Engineer: What is the target?

Analyst: It is [ribosomal protein bS18]-alanine N-acetyltransferase from Eubacteriales, or possibly one domain of it. The site spans helices, strands and loops, mixing aromatic and aliphatic side chains with charged ones.

Engineer: The target sequence is: MSDRIRIVRSNDSHIDGIYEIEKSVFAVPWSKKALYEDIVENILSYYVTALSEKEKRVVGYGGMWLVQDEAHVTNIAVDKAFQGKGVGSAILEALIRKCEISGIRYMTLEVRESNYVAQRLYQKFGFKAEGIRKGYYSDNKKDAIIMWKYL

The starting design, a 64-residue minibinder, is: MTAEEAIKIFAELAEKGASPSELAKAYLELNEQVDDDPSEKELFLRGMFRIVGEMYYKQRNAAN

Folding the sequences together gives this model.
């Protein structure tokens, strides 16, 4: 039986575990202070945390800004040991449910052109590629694909 | 004010090191001052998200 993943609204108790995800996933991780400011204090943001019941720890998180009838997904990150196991799907599904109950009509995001796994995930949930932002990523100056979902 | 004027003010705050939380509050205040025209409101929204994404989120985007 696979590990049960619970998706809950992020709060300050999750920041330490989210920081561990940050350090393991990103070359330039945010500090705990920056994570707290965006996840806990940012009045336009909505973040969720993925918790492994079996391992009793944070295994992923993701969030978005909600403005007017639009949401912009800022980040979805999953612990390397839990990648490919549906955690990203569960996070994205929770963000979509929040958008549906909040009257959001449009969701958008940027994703690396080379990140085919993430692109397939978004396509599975109804996002479609609708533009390119050239030279978007600071680390390698590669392009971002702009994807939209209409609710 | 025009969306272009609001975008310029918003960008200057980001360049001076305003956090995403501070930028969220600034957006709400500036948006109240943007001309009450759907095209101007949409332009400011686009500009705000571009600035925030480029300044704070461009290395991490959805699904790692």
């Amino acid at each position: 039986m696979s590990d049960r993943i619970r998706i809950v609204r992020s709060n300050d108790s999750h920041i330490d575990g989210i920081y561990e995800i940050e350090k393991s996933v990103f070359a330039v991780p945010w500090s705990k202070k920056a994570l707290y400011e965006d996840i806990v204090e940012n009045i336009l943001s909505y973040y969720v945390t993925a918790l492994s019941e079996k391992e009793k720890r944070v295994v992923g998180y993701g969030g978005m800004w909600l403005v007017q009838d639009e949401a912009h997904v800022t980040n979805i990150a999953v612990d390397k040991a839990f990648q490919g196991k549906g955690v990203g799907s569960a996070i994205l599904e929770a963000l979509i449910r929040k958008c549906e109950i909040s009257g959001i009509r449009y969701m958008t995001l940027e994703v690396r052109e080379s990140n085919y796994v993430a692109q397939r995930l978004y396509q599975k949930f109804g996002f479609k590629a609708e533009g390119i932002r050239k030279g978007y990523y600071s680390d390698n100056k590669k392009d971002a694909i702009i994807m939209w979902k209409y609710l | 004010m025009t969306a272009e004027e609001a975008i310029k003010i918003f960008a200057e705050l980001a360049e001076k090191g305003a956090s995403p939380s501070e930028l969220a509050k600034a957006y709400l205040e500036l948006n109240e001052q943007v001309d009450d025209d759907p095209s101007e409101k949409e332009l400011f929204l686009r500009g705000m998200f571009r600035i925030v994404g480029e300044m704070y989120y461009k290395q991490r985007n959805a699904a790692n």

How do they meet?

Analyst: The binder's second and third helices and its tail lie across target residues including W30, L44, W65, V67 and Y136. All structures and binding outcomes here are predictions from a modelled interface, not measurements.

Engineer: The first variant is Q59K/N61G. Binder Q59 hydrogen-bonds to target S138, and N61 grazes target N75 and I76. What happens?

Analyst: The modelled interaction gets stronger, and this becomes the parent. K59 only brushes target V28 and W30, and G61 target R112, but the pose shifts. Binder Y56 takes over from Y57 in hydrogen-bonding to target D38, and binder P20 meets target W30. That rearrangement may explain the gain.

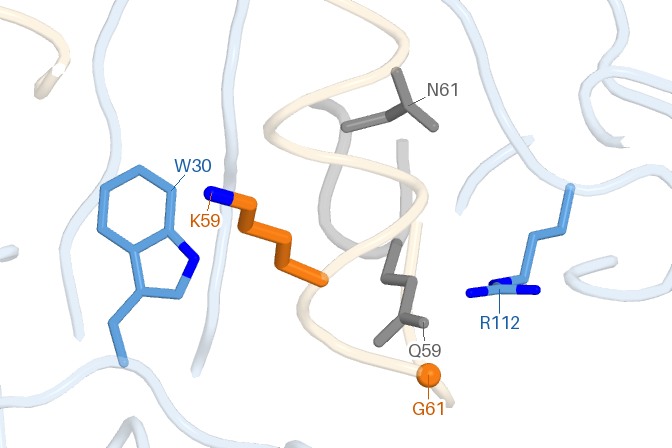
Q59K/N61G near target W30 and R112, with the old binder laid onto the new pose, old side chains gray, new ones orange and target residues blue. Throughout, dashed lines are the polar contacts of just the one model drawn; the text follows the consensus of the predictions, so the two can differ.

Engineer: What about F49M/Y56R? Binder F49 rests against target W65, V67 and H72. Y56 lies against target W30, D38 and T74, hydrogen-bonding to D38 and W65.

Analyst: It is computed to be strongly unfavorable. M49 loses V67, and R56 holds only W30. Flexible chains probably replace these rings poorly, though either change could dominate.

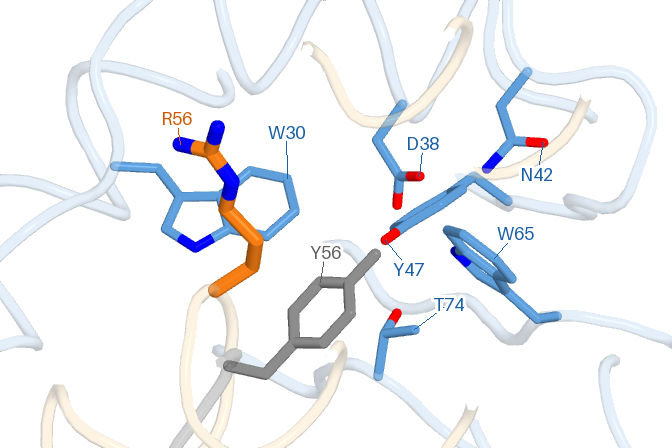
Y56R with target W30, D38, W65 and T74.

Engineer: In Y27F/Y57W, binder Y27 starts against target V67, hydrogen-bonded to Q68, and Y57 against target R112 and Y136. How does that fare?

Analyst: The modelled interaction gets weaker. F27 keeps V67 but lacks the hydroxyl for Q68, while W57 moves to target W30, W65, H72 and T74. The lost bond or the displaced ring could be responsible.

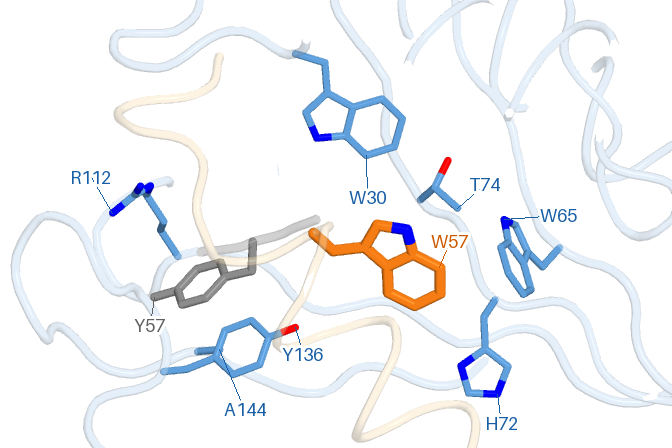
Y57W among target W30, W65, R112 and Y136.

Engineer: And S19N/K59V? Binder S19 just reaches target E37, and K59 skims target V28 and W30.

Analyst: The pair is predicted to be deleterious. N19 sits more firmly against E37, and V59 skims the same residues as the lysine, so the contacts offer no clear explanation.

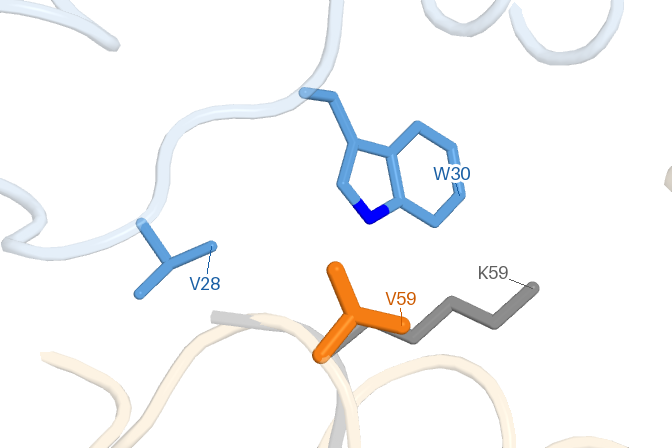
K59V beside target V28 and W30.

Engineer: Take L45M/Y57F. Binder L45 contacts target V67 and E70, and Y57 still leans on target R112 and Y136.

Analyst: Here the modelled interaction gets much weaker. M45 adds target Q68, but F57 leaves its partners for target W30 and T74. Binder R46, R50 and E54 also lose packing, which suggests a wider disturbance along the third helix.

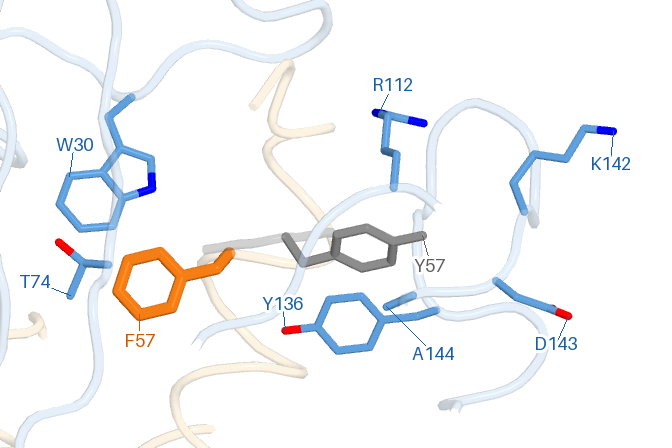
Y57F with target W30, T74, R112 and Y136.

Engineer: What does L28N/Y57F do? It pairs that same tyrosine change with one at binder L28, which nestles against target I43 and L44.

Analyst: It is predicted to be highly deleterious. N28 hardly reaches those residues, and a polar amide is probably a poor partner for them. F57 contacts target T74 and Y136 but not R112, and binder F49 loses target W65.

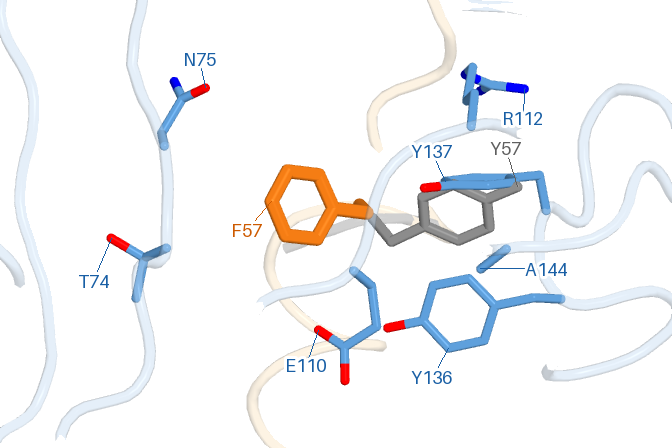
Y57F with target T74, R112 and Y136.

Engineer: Next is E54D/Y57N. Both original binder residues lie against target Y136, with Y57 also meeting R112.

Analyst: This is predicted to be neutral, so the parent stays. D54 forms a salt bridge with target R133 and hydrogen-bonds to Y136. N57 keeps Y136 and hydrogen-bonds to target E110. These polar contacts may offset the loss of the ring.

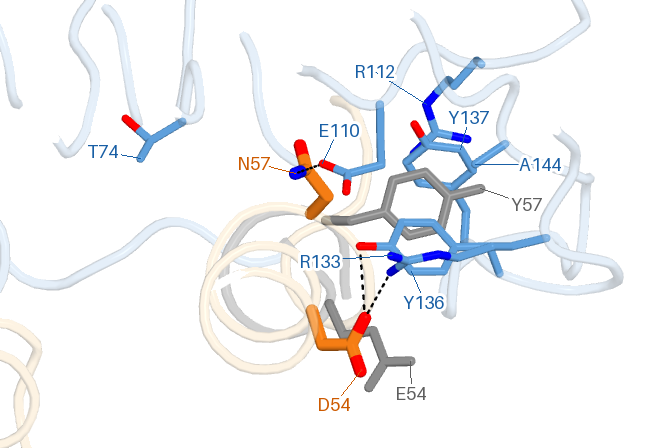
E54D/Y57N near target E110, R133 and Y136.

Engineer: How about Y57F/A63M? Besides Y57's contacts with target R112 and Y136, this involves binder A63, which rests on target F26.

Analyst: The variant is computed to be very unfavorable. F57 again moves to target W30 and T74, and M63 makes only glancing contacts. Y57F is never tested alone, but it accompanies large losses with different partners, hinting that a wholly nonpolar side chain suits this spot badly.

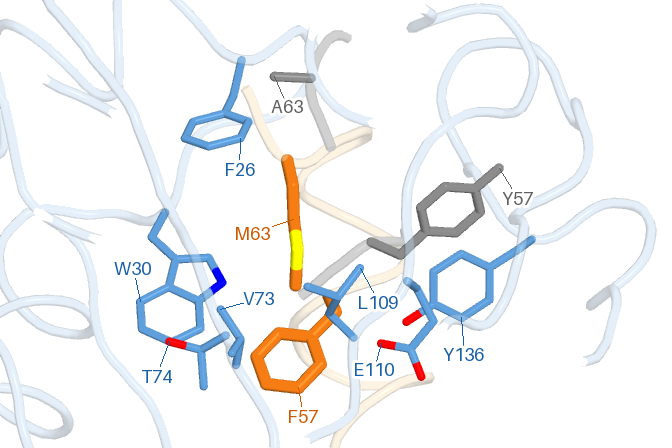
Y57F/A63M with target F26, W30, T74 and Y136.

Engineer: Consider A24V/M55V. Binder A24 is tucked against target L44 and W65, while M55 grazes target W30.

Analyst: The modelled interaction gets far weaker, and no reliable pose emerges. Valine may be too bulky for the alanine's space, or its branching may strain either helix.

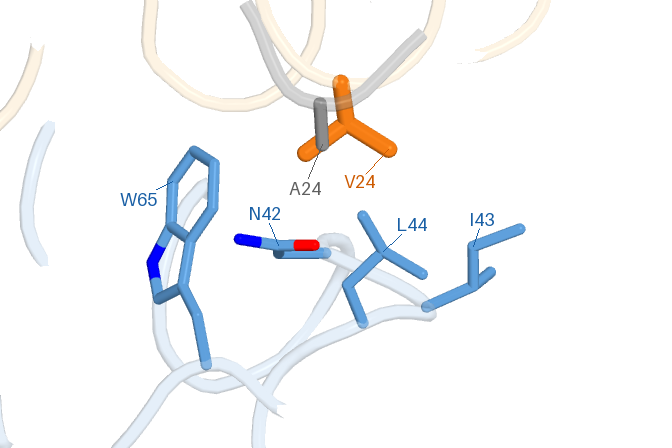
A24V beside target I43, L44 and W65.

Engineer: And A24L/A62L? A24 has those same neighbors, and the binder's A62 backbone hydrogen-bonds to target R112.

Analyst: That is predicted to be severely deleterious, again without a trustworthy pose. Leucine generally favors helices, so crowding at position 24 is the simpler shared explanation, although A62L may contribute.

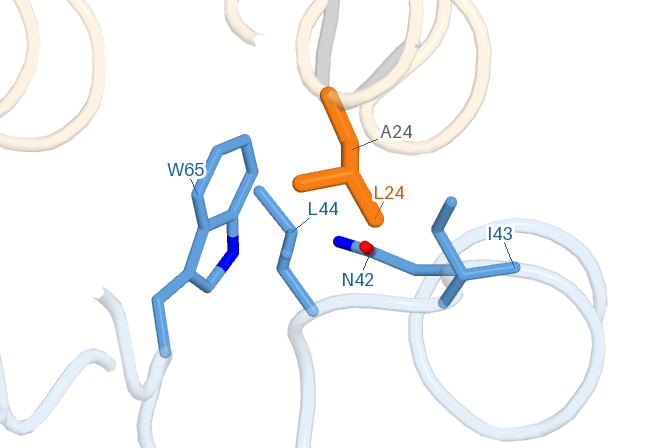
A24L near target L44 and W65, with the variant laid onto the earlier design's pose.

Engineer: In M55N/K58R, binder M55 has only its light touch on target W30, and K58 has no lasting target contact. What results?

Analyst: It is computed to be unfavorable. N55 loses touch with the target. R58 lies against target Y136 and hydrogen-bonds to its backbone, but also approaches target K141. Repulsion between those positive charges may outweigh the new bond.

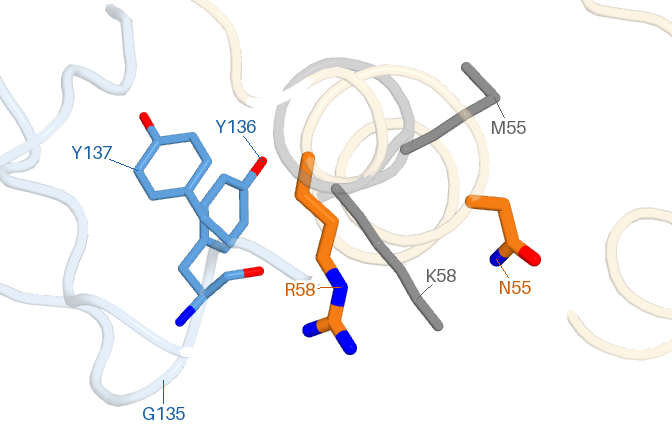
M55N/K58R near target G135, Y136 and Y137.

Engineer: What of L45I/F49Y? Binder L45 meets target V67 and E70, and F49 covers target W65, V67 and H72.

Analyst: The modelled interaction gets markedly weaker. I45 trades E70 for target Q68. Y49 hydrogen-bonds to the backbone of E70 but leaves W65. The hydroxyl may draw the ring away from packing that matters more.

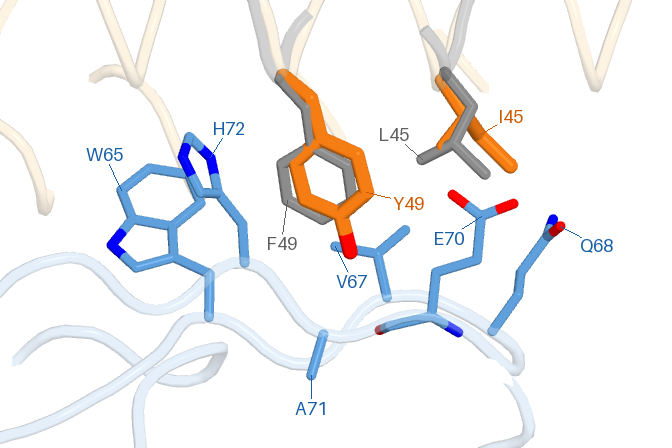
L45I/F49Y with target W65, V67, E70 and H72.

Engineer: Now L23W/R50L. Binder L23 is at the fringe of target W65, and R50 lies against target R133 despite their like charges.

Analyst: This is computed to be strongly unfavorable. W23 gains no closer contact, L50 only skims R133, and binder R46 loses target W148. Removing the repulsion evidently isn't enough here. Leucine offers the arginine no polar partner, and tryptophan may crowd the binder's own helices.

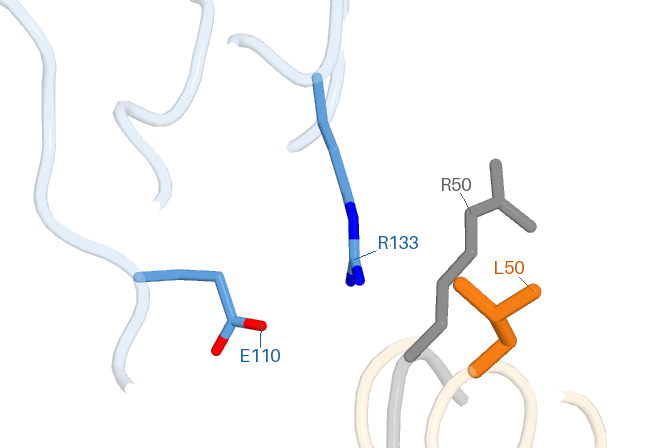
R50L near target E110 and R133.

Engineer: How does R60I/A63W compare? Binder R60 forms a salt bridge with target E22, lies against F26 and W30, and pairs backbones with V28. A63 touches target F26.

Analyst: The modelled interaction is essentially unchanged, and the parent is kept. I60 retains only faint contacts, while W63 settles against target Y122 and hydrogen-bonds through its backbone to target N115. A loss and a gain may cancel.

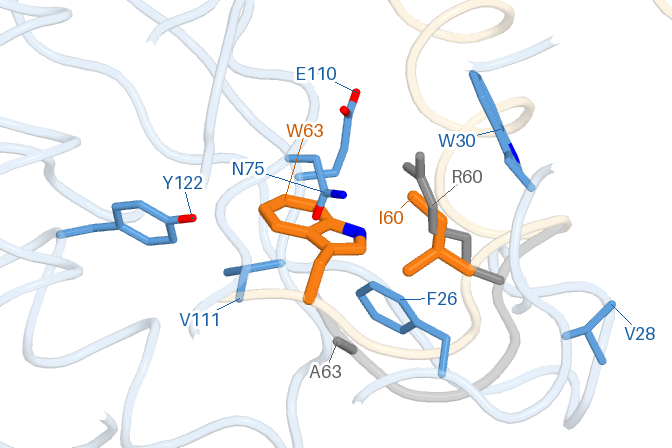
R60I/A63W with target F26, W30 and Y122.

Engineer: What about R50D/Y57N? Binder R50 faces target R133, and Y57 lies against target R112 and Y136.

Analyst: The combination is predicted to be beneficial and becomes the parent. D50 forms a salt bridge with R133, and N57 fits against target Y136 and Y137. Turning repulsion into attraction is a plausible cause, but neither change is isolated, and the similar bridge in E54D/Y57N brings no net gain.

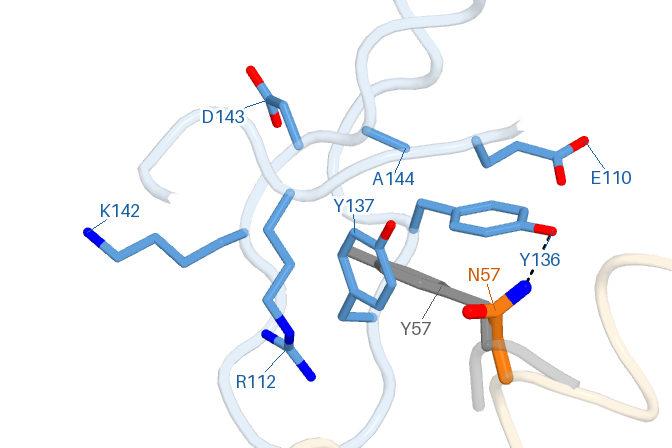
Y57N with target R112, Y136 and Y137.

Engineer: On that parent comes S21A/G53S. Binder S21 sits against target E41 and hydrogen-bonds to its backbone, while the G53 backbone bonds to target Y136.

Analyst: The pair is predicted to be neutral and is not carried forward. A21 loses its hydrogen bond but contacts target E41 and N42. S53 adds side-chain bonds to target E110 and Y136, perhaps compensating.

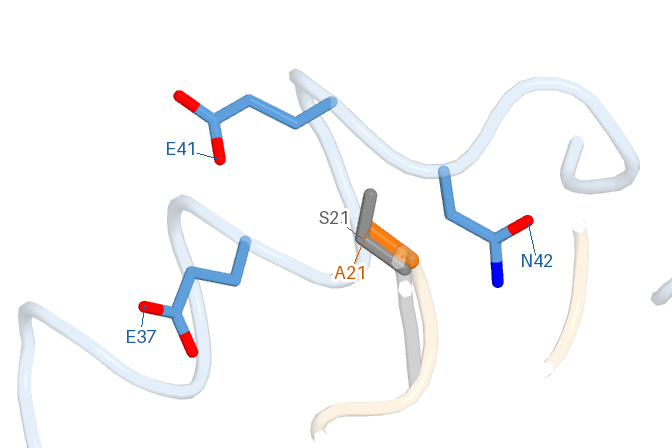
S21A near target E37, E41 and N42.

Engineer: And P20A/G53S? Binder P20 rests against target W30 and D38, and G53 has that backbone bond to target Y136.

Analyst: It is computed to be favorable, making it the new parent. A20 keeps only D38, S53 just brushes target E110 and Y136, and binder A62 gains a backbone hydrogen bond to target D139. The contacts explain little. Since G53S also appears in a neutral variant, P20A may help, perhaps by letting the helix settle differently.

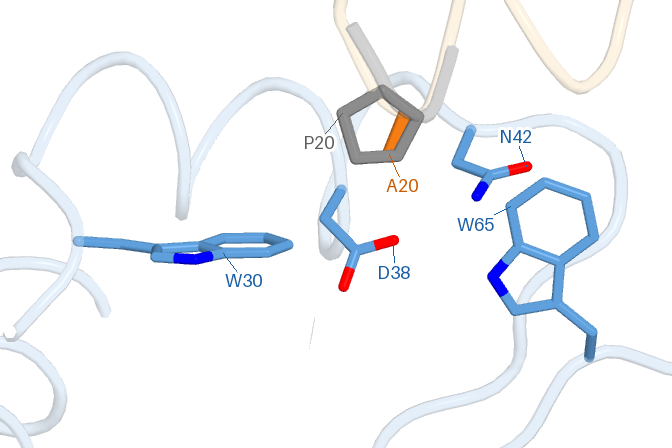
P20A with target W30, D38 and W65.

Engineer: Then there is A24K/D50N. Binder A24 sits against target L44 and W65, and D50 has its salt bridge with target R133.

Analyst: The modelled interaction gets much weaker, with no dependable pose. Lysine would bring bulk and charge to a tight hydrophobic spot, and asparagine cannot form the salt bridge. Every larger residue tried at position 24 accompanies this loss of pose, though always alongside another change.

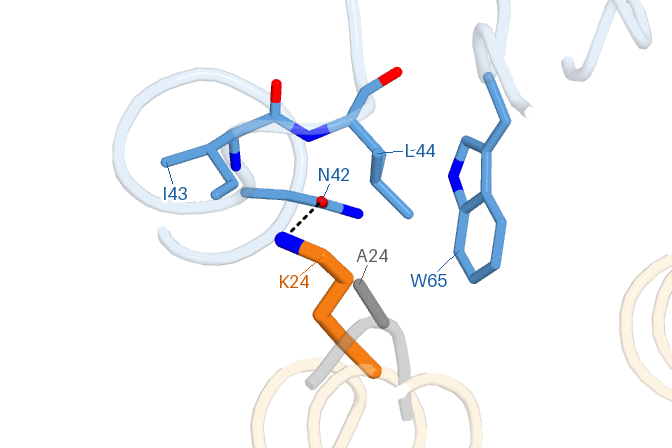
A24K beside target I43, L44 and W65.

Engineer: Which design is best overall?

Analyst: The one carrying P20A/R50D/G53S/Y57N/Q59K/N61G. It is predicted to bind far better than the start, with a confidently modelled interface. Its sequence is: MTAEEAIKIFAELAEKGASASELAKAYLELNEQVDDDPSEKELFLRGMFDIVSEMYNKKRGAAN

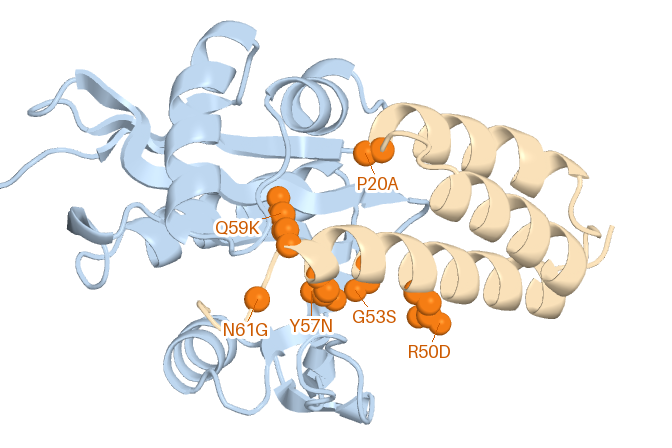
The whole final complex, with the target pale blue, the binder pale orange and side chains that differ from the start as orange spheres.

Engineer: So what does this target want from a binder?

Analyst: The predictions favor a close hydrophobic fit over target I43, L44, W65 and V67, supplied by a small A24, aliphatic L28 and L45, and aromatic Y27 and F49. Binder Y56 adds a ring against target W30 and hydrogen bonds to target D38 and W65.

Around that core, they favor complementary charges: binder D50 with target R133, R46 with target E70, and K59, which in the final model reaches target E22. A small polar N57 suits target Y136 and Y137, and the tail hydrogen-bonds to target R112 and D139 through its backbone.

They disfavor bulk at binder position 24, a polar residue at 28, replacements for F49 or Y56, phenylalanine or tryptophan at 57, and arginine at 58 near target K141. Because the changes all come in pairs, each preference remains an inference.